Substitutions in a minibinder against a probable Fe(2+)-trafficking protein

The binder covered a surface of loops and helices on the probable Fe(2+)-trafficking protein from Pseudomonadota. One loop offered aromatic, leucine and proline side chains, a helix contributed tryptophan and glutamines, and a methionine-bearing loop led toward a helical arginine. All structures and binding effects described here were computed, not measured.

Target sequence: MSRTIFCTFLQREADGQDFQLYPGELGKRIYNEISKEAWAQWQHKQTMLINEKKLSMMNPEHRKLLEQEMVQFLFEGKDVHIEGYTPPEKQ

Starting binder, 68 residues: GLDSPESEKLFEKIMDIIVSSVEEAMKTSSKKETIKILISLVEKLVKKYPDFKMELIFFGKQLAQQLQ

Folding the sequences together gives this model.
């Protein structure tokens, strides 16, 4: 059984993740606010970033860069392409 | 909880342990054998740090994908 959450990325109700997959406060926010569907879109974007920028998960600076990109994508509308979605305007 | 600064620092150290072991395995083993070593190490760390189970499994999958 999945949990229903209001997904900040999608701006609608959607199925939440079954578990917290990312550590810390950011991981808790993702668990509470980011749906399975939104997470899958981030995972696809992450793979593209890794390939395009030749990043390694073995490099802690690259992991930090990917974390920054994750926050921008999931919560700040960077490079989001969803039909019918209008991102909140940045202040 | 898992969301404290202490938990984040501990998880970072665990990731460094995984990375160090993978780097050593890569010097002496094939990609396939290195991935097996990675999977075995993740299983051990999940038992030692059950509060990080899903985060460890997730990191292990991402690293294994990149090693292929």
């Amino acid at each position: 059984m999945s949990r229903t959450i209001f997904c900040t990325f999608l701006q609608r109700e959607a199925d939440g993740q079954d578990f917290q997959l990312y550590p810390g406060e950011l991981g808790k926010r993702i668990y509470n606010e980011i749906s399975k569907e939104a997470w899958a879109q981030w995972q696809h974007k992450q793979t593209m970033l890794i390939n395009e920028k030749k990043l390694s998960m073995m490099n802690p600076e690259h992991r930090k860069l990917l974390e920054q990109e994750m926050v921008q994508f999931l919560f700040e509308g960077k490079d989001v392409h969803i039909e019918g979605y209008t991102p909140p305007e940045k202040q | 909880g898992l969301d404290s600064p202490e938990s984040e620092k501990l998880f970072e150290k665990i990731m460094d342990i995984i990375v160090s072991s993978v780097e050593e395995a890569m010097k002496t083993s094939s990609k396939k054998e290195t991935i097996k070593i990675l999977i075995s190490l993740v299983e051990k760390l999940v038992k030692k740090y059950p509060d990080f189970k899903m985060e460890l499994i997730f990191f292990g999958k991402q690293l294994a994908q990149q090693l292929q």

The binder's first helix lay against target Met58 and Arg63 and reached target Pro23 through Glu25. Its third helix ran from the target's Phe19–Pro23 loop, past Trp39 and Gln46, to the Leu55–Met58 loop. Each variant was made from and compared with the reference, meaning the best design so far.

The E12Y+D16Y variant ranked far worse than the starting design. Binder Glu12 and Asp16, a turn apart on the first helix, had formed salt bridges with target Arg63. With tyrosines there, the binder could not be placed reliably on the target. Removing the negative charge around the arginine was a plausible cause, though the two substitutions were not separated.

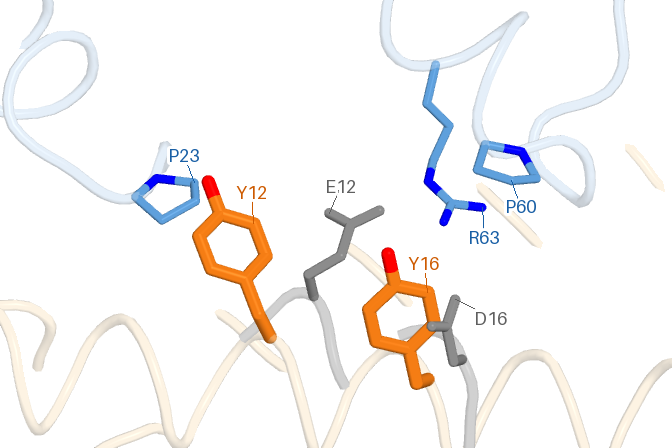
E12Y+D16Y near target Pro23, Pro60 and Arg63, with old side chains in gray, new ones in orange and target residues in blue. Here and below, any dashes link polar atoms that lie close in one sampled model; the text follows the consensus of the predictions, so the two can differ.

F58H, on the third helix, gave a predicted gain and became the reference. Binder Phe58 had rested against target Trp39 and Gln43, and histidine kept the tryptophan contact. Elsewhere, binder Asp3 no longer sat close to the like charge of target Glu25. A smaller, more polar ring may have suited this partly polar site, but the contacts did not establish that.

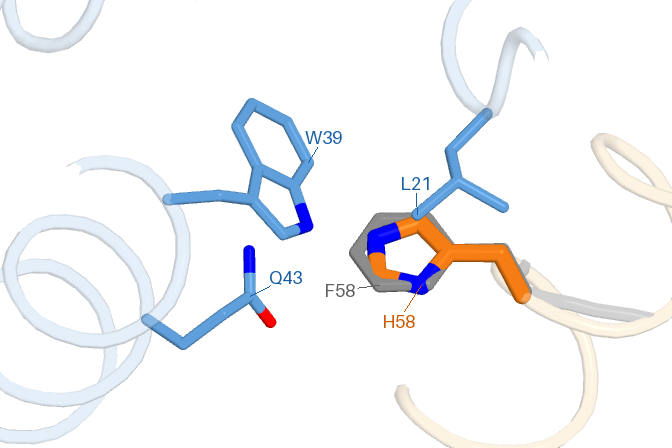
F58H beside target Leu21, Trp39 and Gln43.

Predicted affinity increased with M54H, which was carried forward alongside His58. Both methionine and histidine at this third-helix position touched target Phe19, while binder Asp3 lost its contacts with target Gln20 and Lys28. The imidazole ring may have fitted against the phenylalanine better than a flexible methionine did.

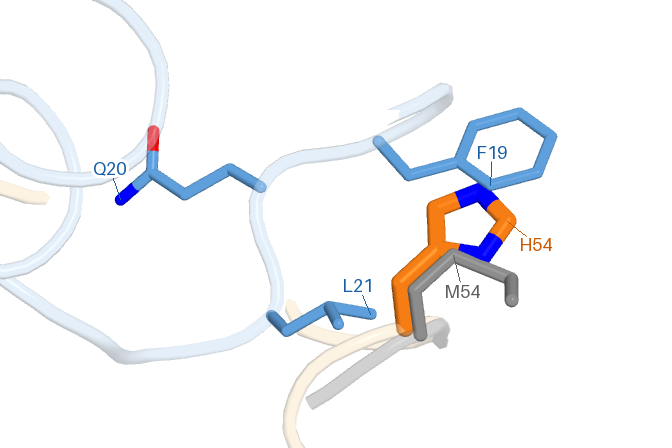
M54H with target Phe19, Gln20 and Leu21.

E55N+H58R produced a large predicted loss. Binder Glu55, also on the third helix, had lain along target Leu21, Tyr22 and Pro23; asparagine instead hydrogen-bonded to the Leu21 backbone. Binder His58 touched target Leu21 and Trp39 in the reference, whereas arginine left the tryptophan and hydrogen-bonded to Tyr22 and the Leu21 backbone. The new hydrogen bonds apparently did not make up for the lost packing, although neither substitution could be blamed alone.

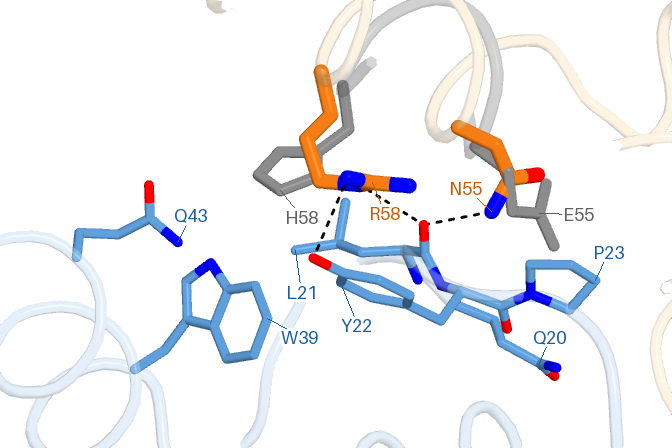
E55N+H58R with target Leu21, Tyr22, Pro23 and Trp39.

At the same positions, E55I+H58K ranked far worse than the reference. Isoleucine still met target Leu21, Tyr22 and Pro23, and lysine still met Leu21 and Trp39. Farther away, binder Asp16 and Phe59 lost target Arg63, and binder Leu63 lost target Met57. Removing an acid while adding a base may have shifted the wider interface even though the local partners stayed the same.

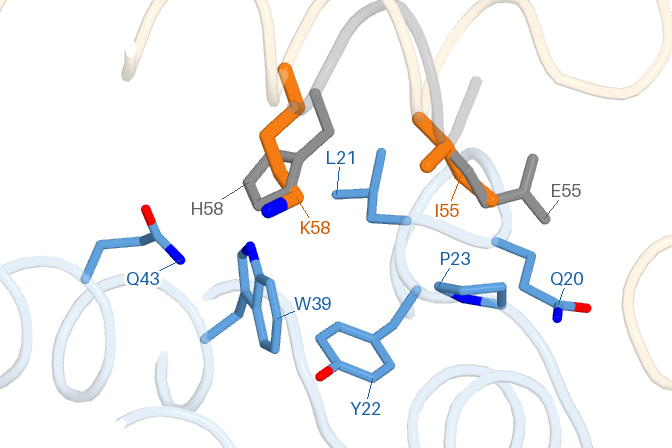
E55I+H58K against the target's Gln20–Pro23 stretch, Trp39 and Gln43.

E23D left predicted affinity about unchanged and was not kept. The shorter acid on the first helix still reached target Met58. Binder Met26 lost its contact with that methionine, while binder Gln62 gained a hydrogen bond to target Gln43. The exact length of the acid seemed to matter little here.

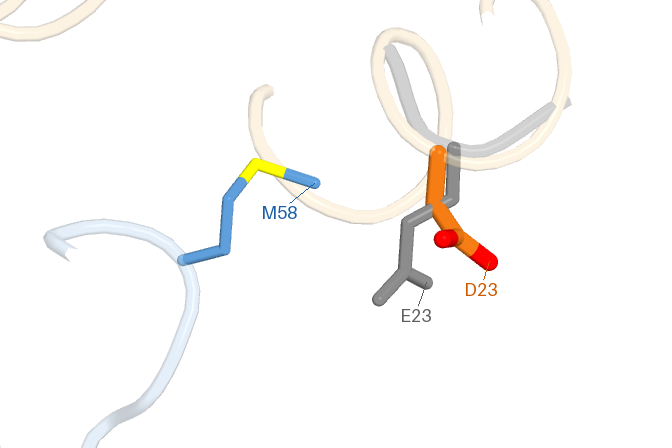
E23D next to target Met58.

With E55D, predicted affinity decreased sharply. Aspartate stayed against target Tyr22 and Pro23 and added a hydrogen bond to the Tyr22 backbone, but it lacked glutamate's contact with target Leu21. Since the charge was conserved, an acid alone was evidently not enough at binder position 55. Glutamate's extra methylene probably let it lie along the whole stretch of loop.

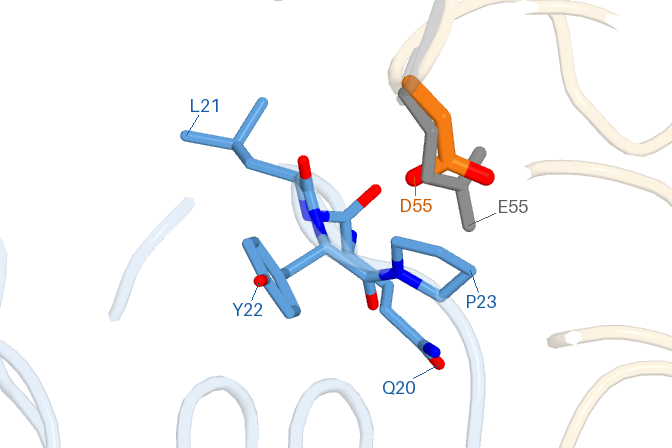
E55D alongside target Gln20, Leu21, Tyr22 and Pro23.

The E55V+Q62F variant ranked worse. Valine retained target Leu21 and Tyr22 but not Pro23. Farther along the third helix, binder Gln62 had hydrogen-bonded to target Gln46, and phenylalanine replaced that bond with nonpolar contact against Gln46 and Ile50. Binder Met26 and Phe59 also parted from target Met58 and Arg63, respectively. The added hydrophobic surface did not appear to repay what the pair gave up.

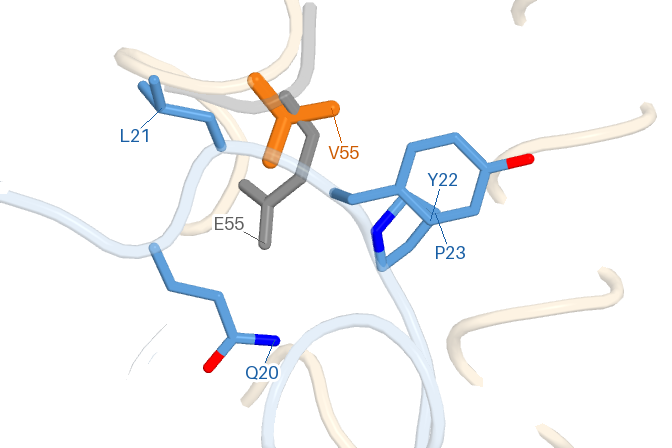
E55V with the target loop from Gln20 to Pro23.

Q62M+Q66K led to a large predicted loss. In the reference, binder Gln62 bonded to target Gln46, while binder Gln66 hydrogen-bonded to the backbone of target Leu55 and Met57 and touched Ser56. The variant yielded no dependable bound arrangement, so its contacts could not be read. A glutamine amide both donates and accepts hydrogen bonds, a role neither replacement reproduces, and this end of the helix may have relied on it.

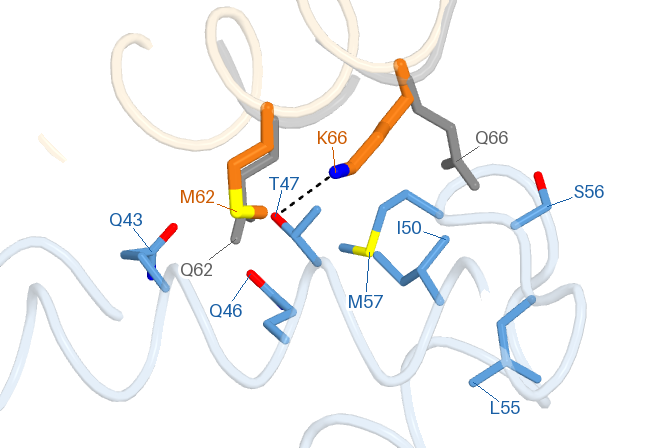
Q62M+Q66K near target Gln46, Ile50, Leu55, Ser56 and Met57.

V22I+E55K ranked far below the reference. Isoleucine on the first helix touched target Met58 as valine had, and lysine followed target Leu21, Tyr22 and Pro23 as glutamate had. However, binder Phe11 lost target Pro23 and binder His58 lost target Trp39. The charge reversal was the more drastic chemical change, but this pair alone could not assign the loss.

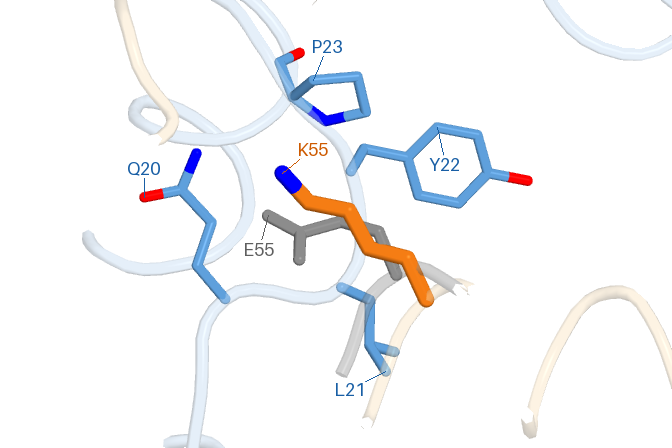
E55K beside target Gln20, Leu21, Tyr22 and Pro23.

Predicted affinity decreased with E23I+Q62S. Isoleucine preserved the contact with target Met58. Serine, much shorter than glutamine, lost the hydrogen bond to target Gln46 and found no lasting partner, and binder Leu63 came away from target Met57. The missing bond was a reasonable explanation, though removal of the acid at binder position 23 may have contributed.

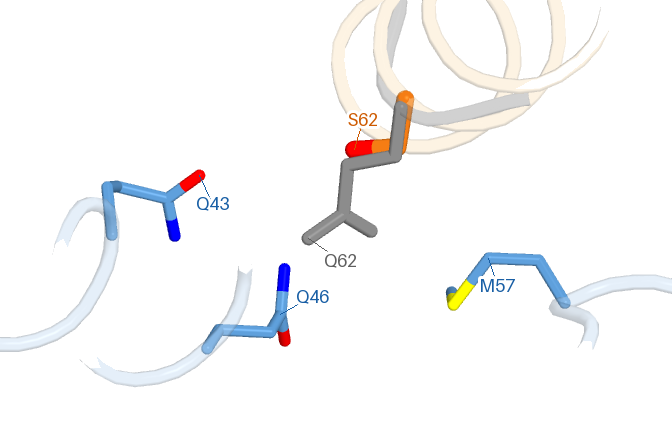
Q62S with target Gln43, Gln46 and Met57.

F11M+H58T gave a predicted loss. Methionine took over from binder Phe11, on the first helix, against target Pro23. Threonine kept target Leu21 but did not reach Trp39, and binder Met15 lost target Arg63. Each substitution removed a ring that had faced a target ring, so either might have loosened the fit.

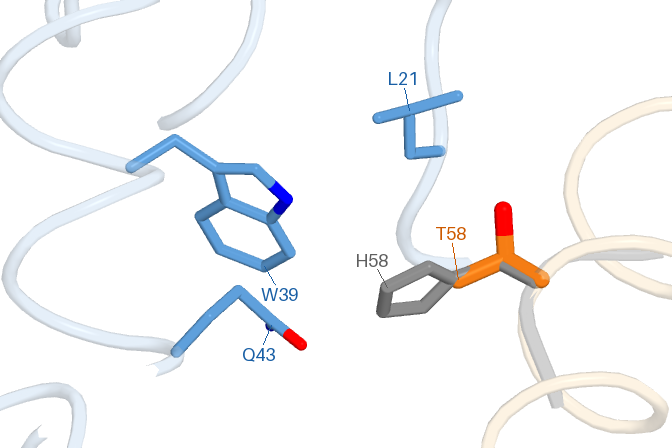
H58T near target Leu21, Trp39 and Gln43.

The single substitution E23F ranked worse. Phenylalanine met target Met58 just as glutamate had, while binder Met15 lost contact with target Arg63. A methionine neighbour thus did not guarantee a benefit from more hydrophobicity. The bulky ring may have nudged the first helix, or the lost charge may have mattered.

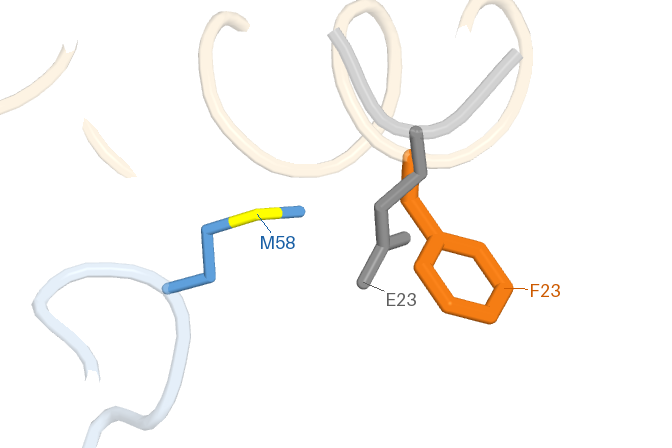
E23F beside target Met58.

E55K on its own caused a large decrease in predicted affinity. Lysine touched target Leu21 and Tyr22 but not Pro23, and new contacts from binder Leu2 and Asp3 to target Gln20 did not compensate. This substitution was therefore sufficient for a loss like that of V22I+E55K. Taken with E55D, it suggested that the site favored both the length and the charge of glutamate.

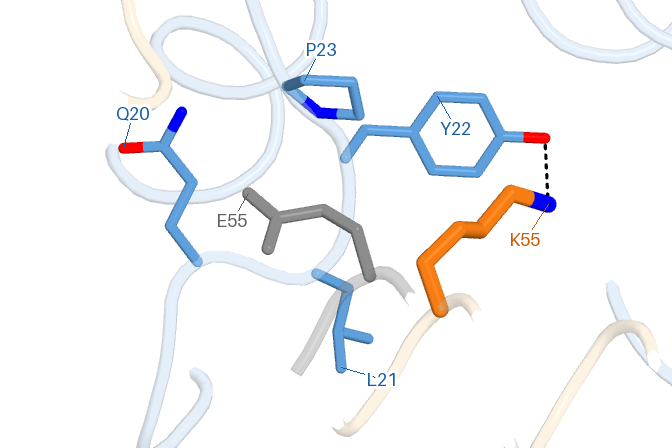
E55K against the target's Gln20–Pro23 loop segment.

D3S+D16E ranked better, and both substitutions joined His54 and His58 in the reference. Binder Asp3, in the N-terminal loop, had been modelled in a salt bridge with target Lys28 but also close to the like charge of Glu25. Serine kept touching Glu25 with neither charge interaction. Binder Glu16 preserved the salt bridge to target Arg63 with a longer reach. Relief of repulsion, a better-placed bridge or both could have produced the gain.

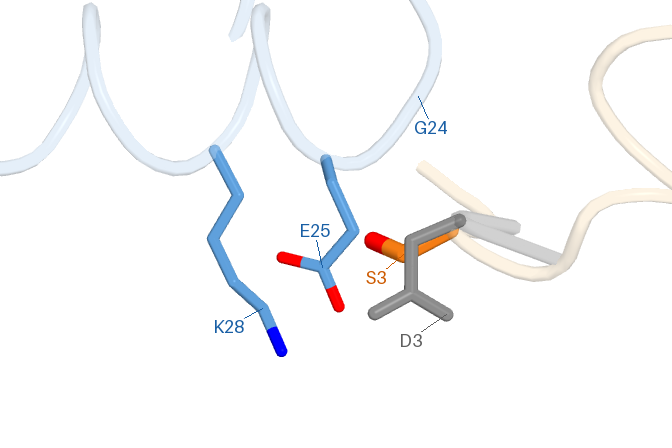
D3S with target Gly24, Glu25 and Lys28.

Against this new reference, H54E brought a predicted loss. Glutamate contacted target Phe19 as histidine had, so the contacts did not explain the difference. Histidine had now outranked both methionine and glutamate here, consistent with a preference for a ring beside the phenylalanine.

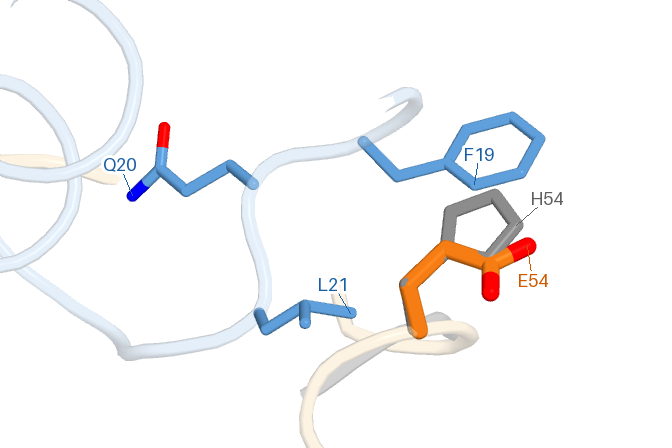
H54E next to target Phe19, Gln20 and Leu21.

E16Y decreased predicted affinity. Tyrosine gave up the salt bridge to target Arg63 and made no persistent target contact, and binder Glu12 lost its own bridge as well. New backbone hydrogen bonds from the binder's N-terminal loop to target Gly24 and Glu25 did not offset this. An acid at binder position 16 may have helped hold the arginine within reach of Glu12.

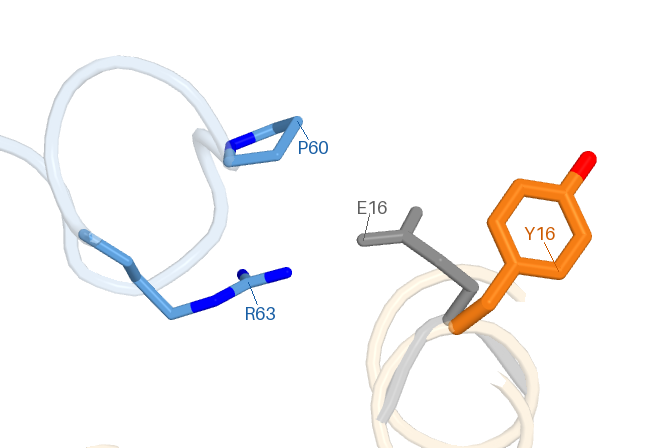
E16Y near target Pro60 and Arg63.

The V19M+V22L variant ranked far worse. Both binder valines had sat against target Met58. The new methionine kept that contact, but the leucine only grazed it, and binder Glu12 and Met15 lost target Arg63. The larger side chains probably disturbed the seating of the first helix, although their separate effects were unknown.

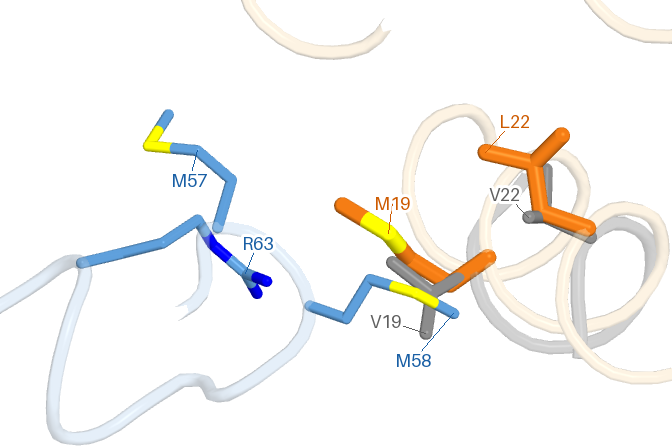
V19M+V22L with target Met57, Met58 and Arg63.

The best design overall carried D3S+D16E+M54H+F58H. It ranked far better than the starting binder, and its interface was predicted with confidence.

Final sequence: GLSSPESEKLFEKIMEIIVSSVEEAMKTSSKKETIKILISLVEKLVKKYPDFKHELIHFGKQLAQQLQ

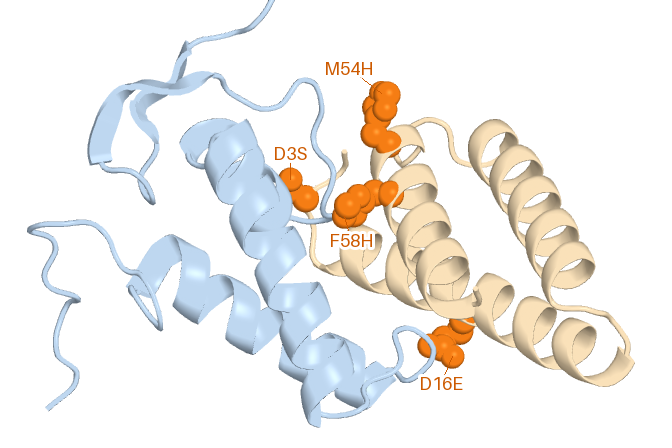
The whole final complex, with the target in pale blue, the binder in pale orange and side chains that differ from the start as orange spheres.

On the binder's third helix, the predictions favored glutamate at position 55, lying along target Gln20 through Pro23. Every variant that replaced it ranked worse, and aspartate or lysine alone gave a large predicted loss. Histidine was favored at binder position 54, against target Phe19, and at 58, against target Leu21 and Trp39. Glutamines were best retained at binder positions 62 and 66, near target Gln46 and the Leu55–Met57 backbone, although that evidence came only from paired substitutions and the Gln62 hydrogen bond was absent from the final model. Binder Phe59 and Leu63 supplied nonpolar contact around target Met57 but were never varied.

On the first helix, the predictions favored acids at positions 12 and 16 for target Arg63, compact valines at 19 and 22 against target Met58, and an acid of either length at 23. A neutral serine at binder position 3, beside target Glu25, was favored in combination with Glu16. The changes to avoid were tyrosines in place of the arginine's acidic partners, added bulk around target Met58, and trading the fit along the target's Leu21–Pro23 loop for new hydrogen bonds.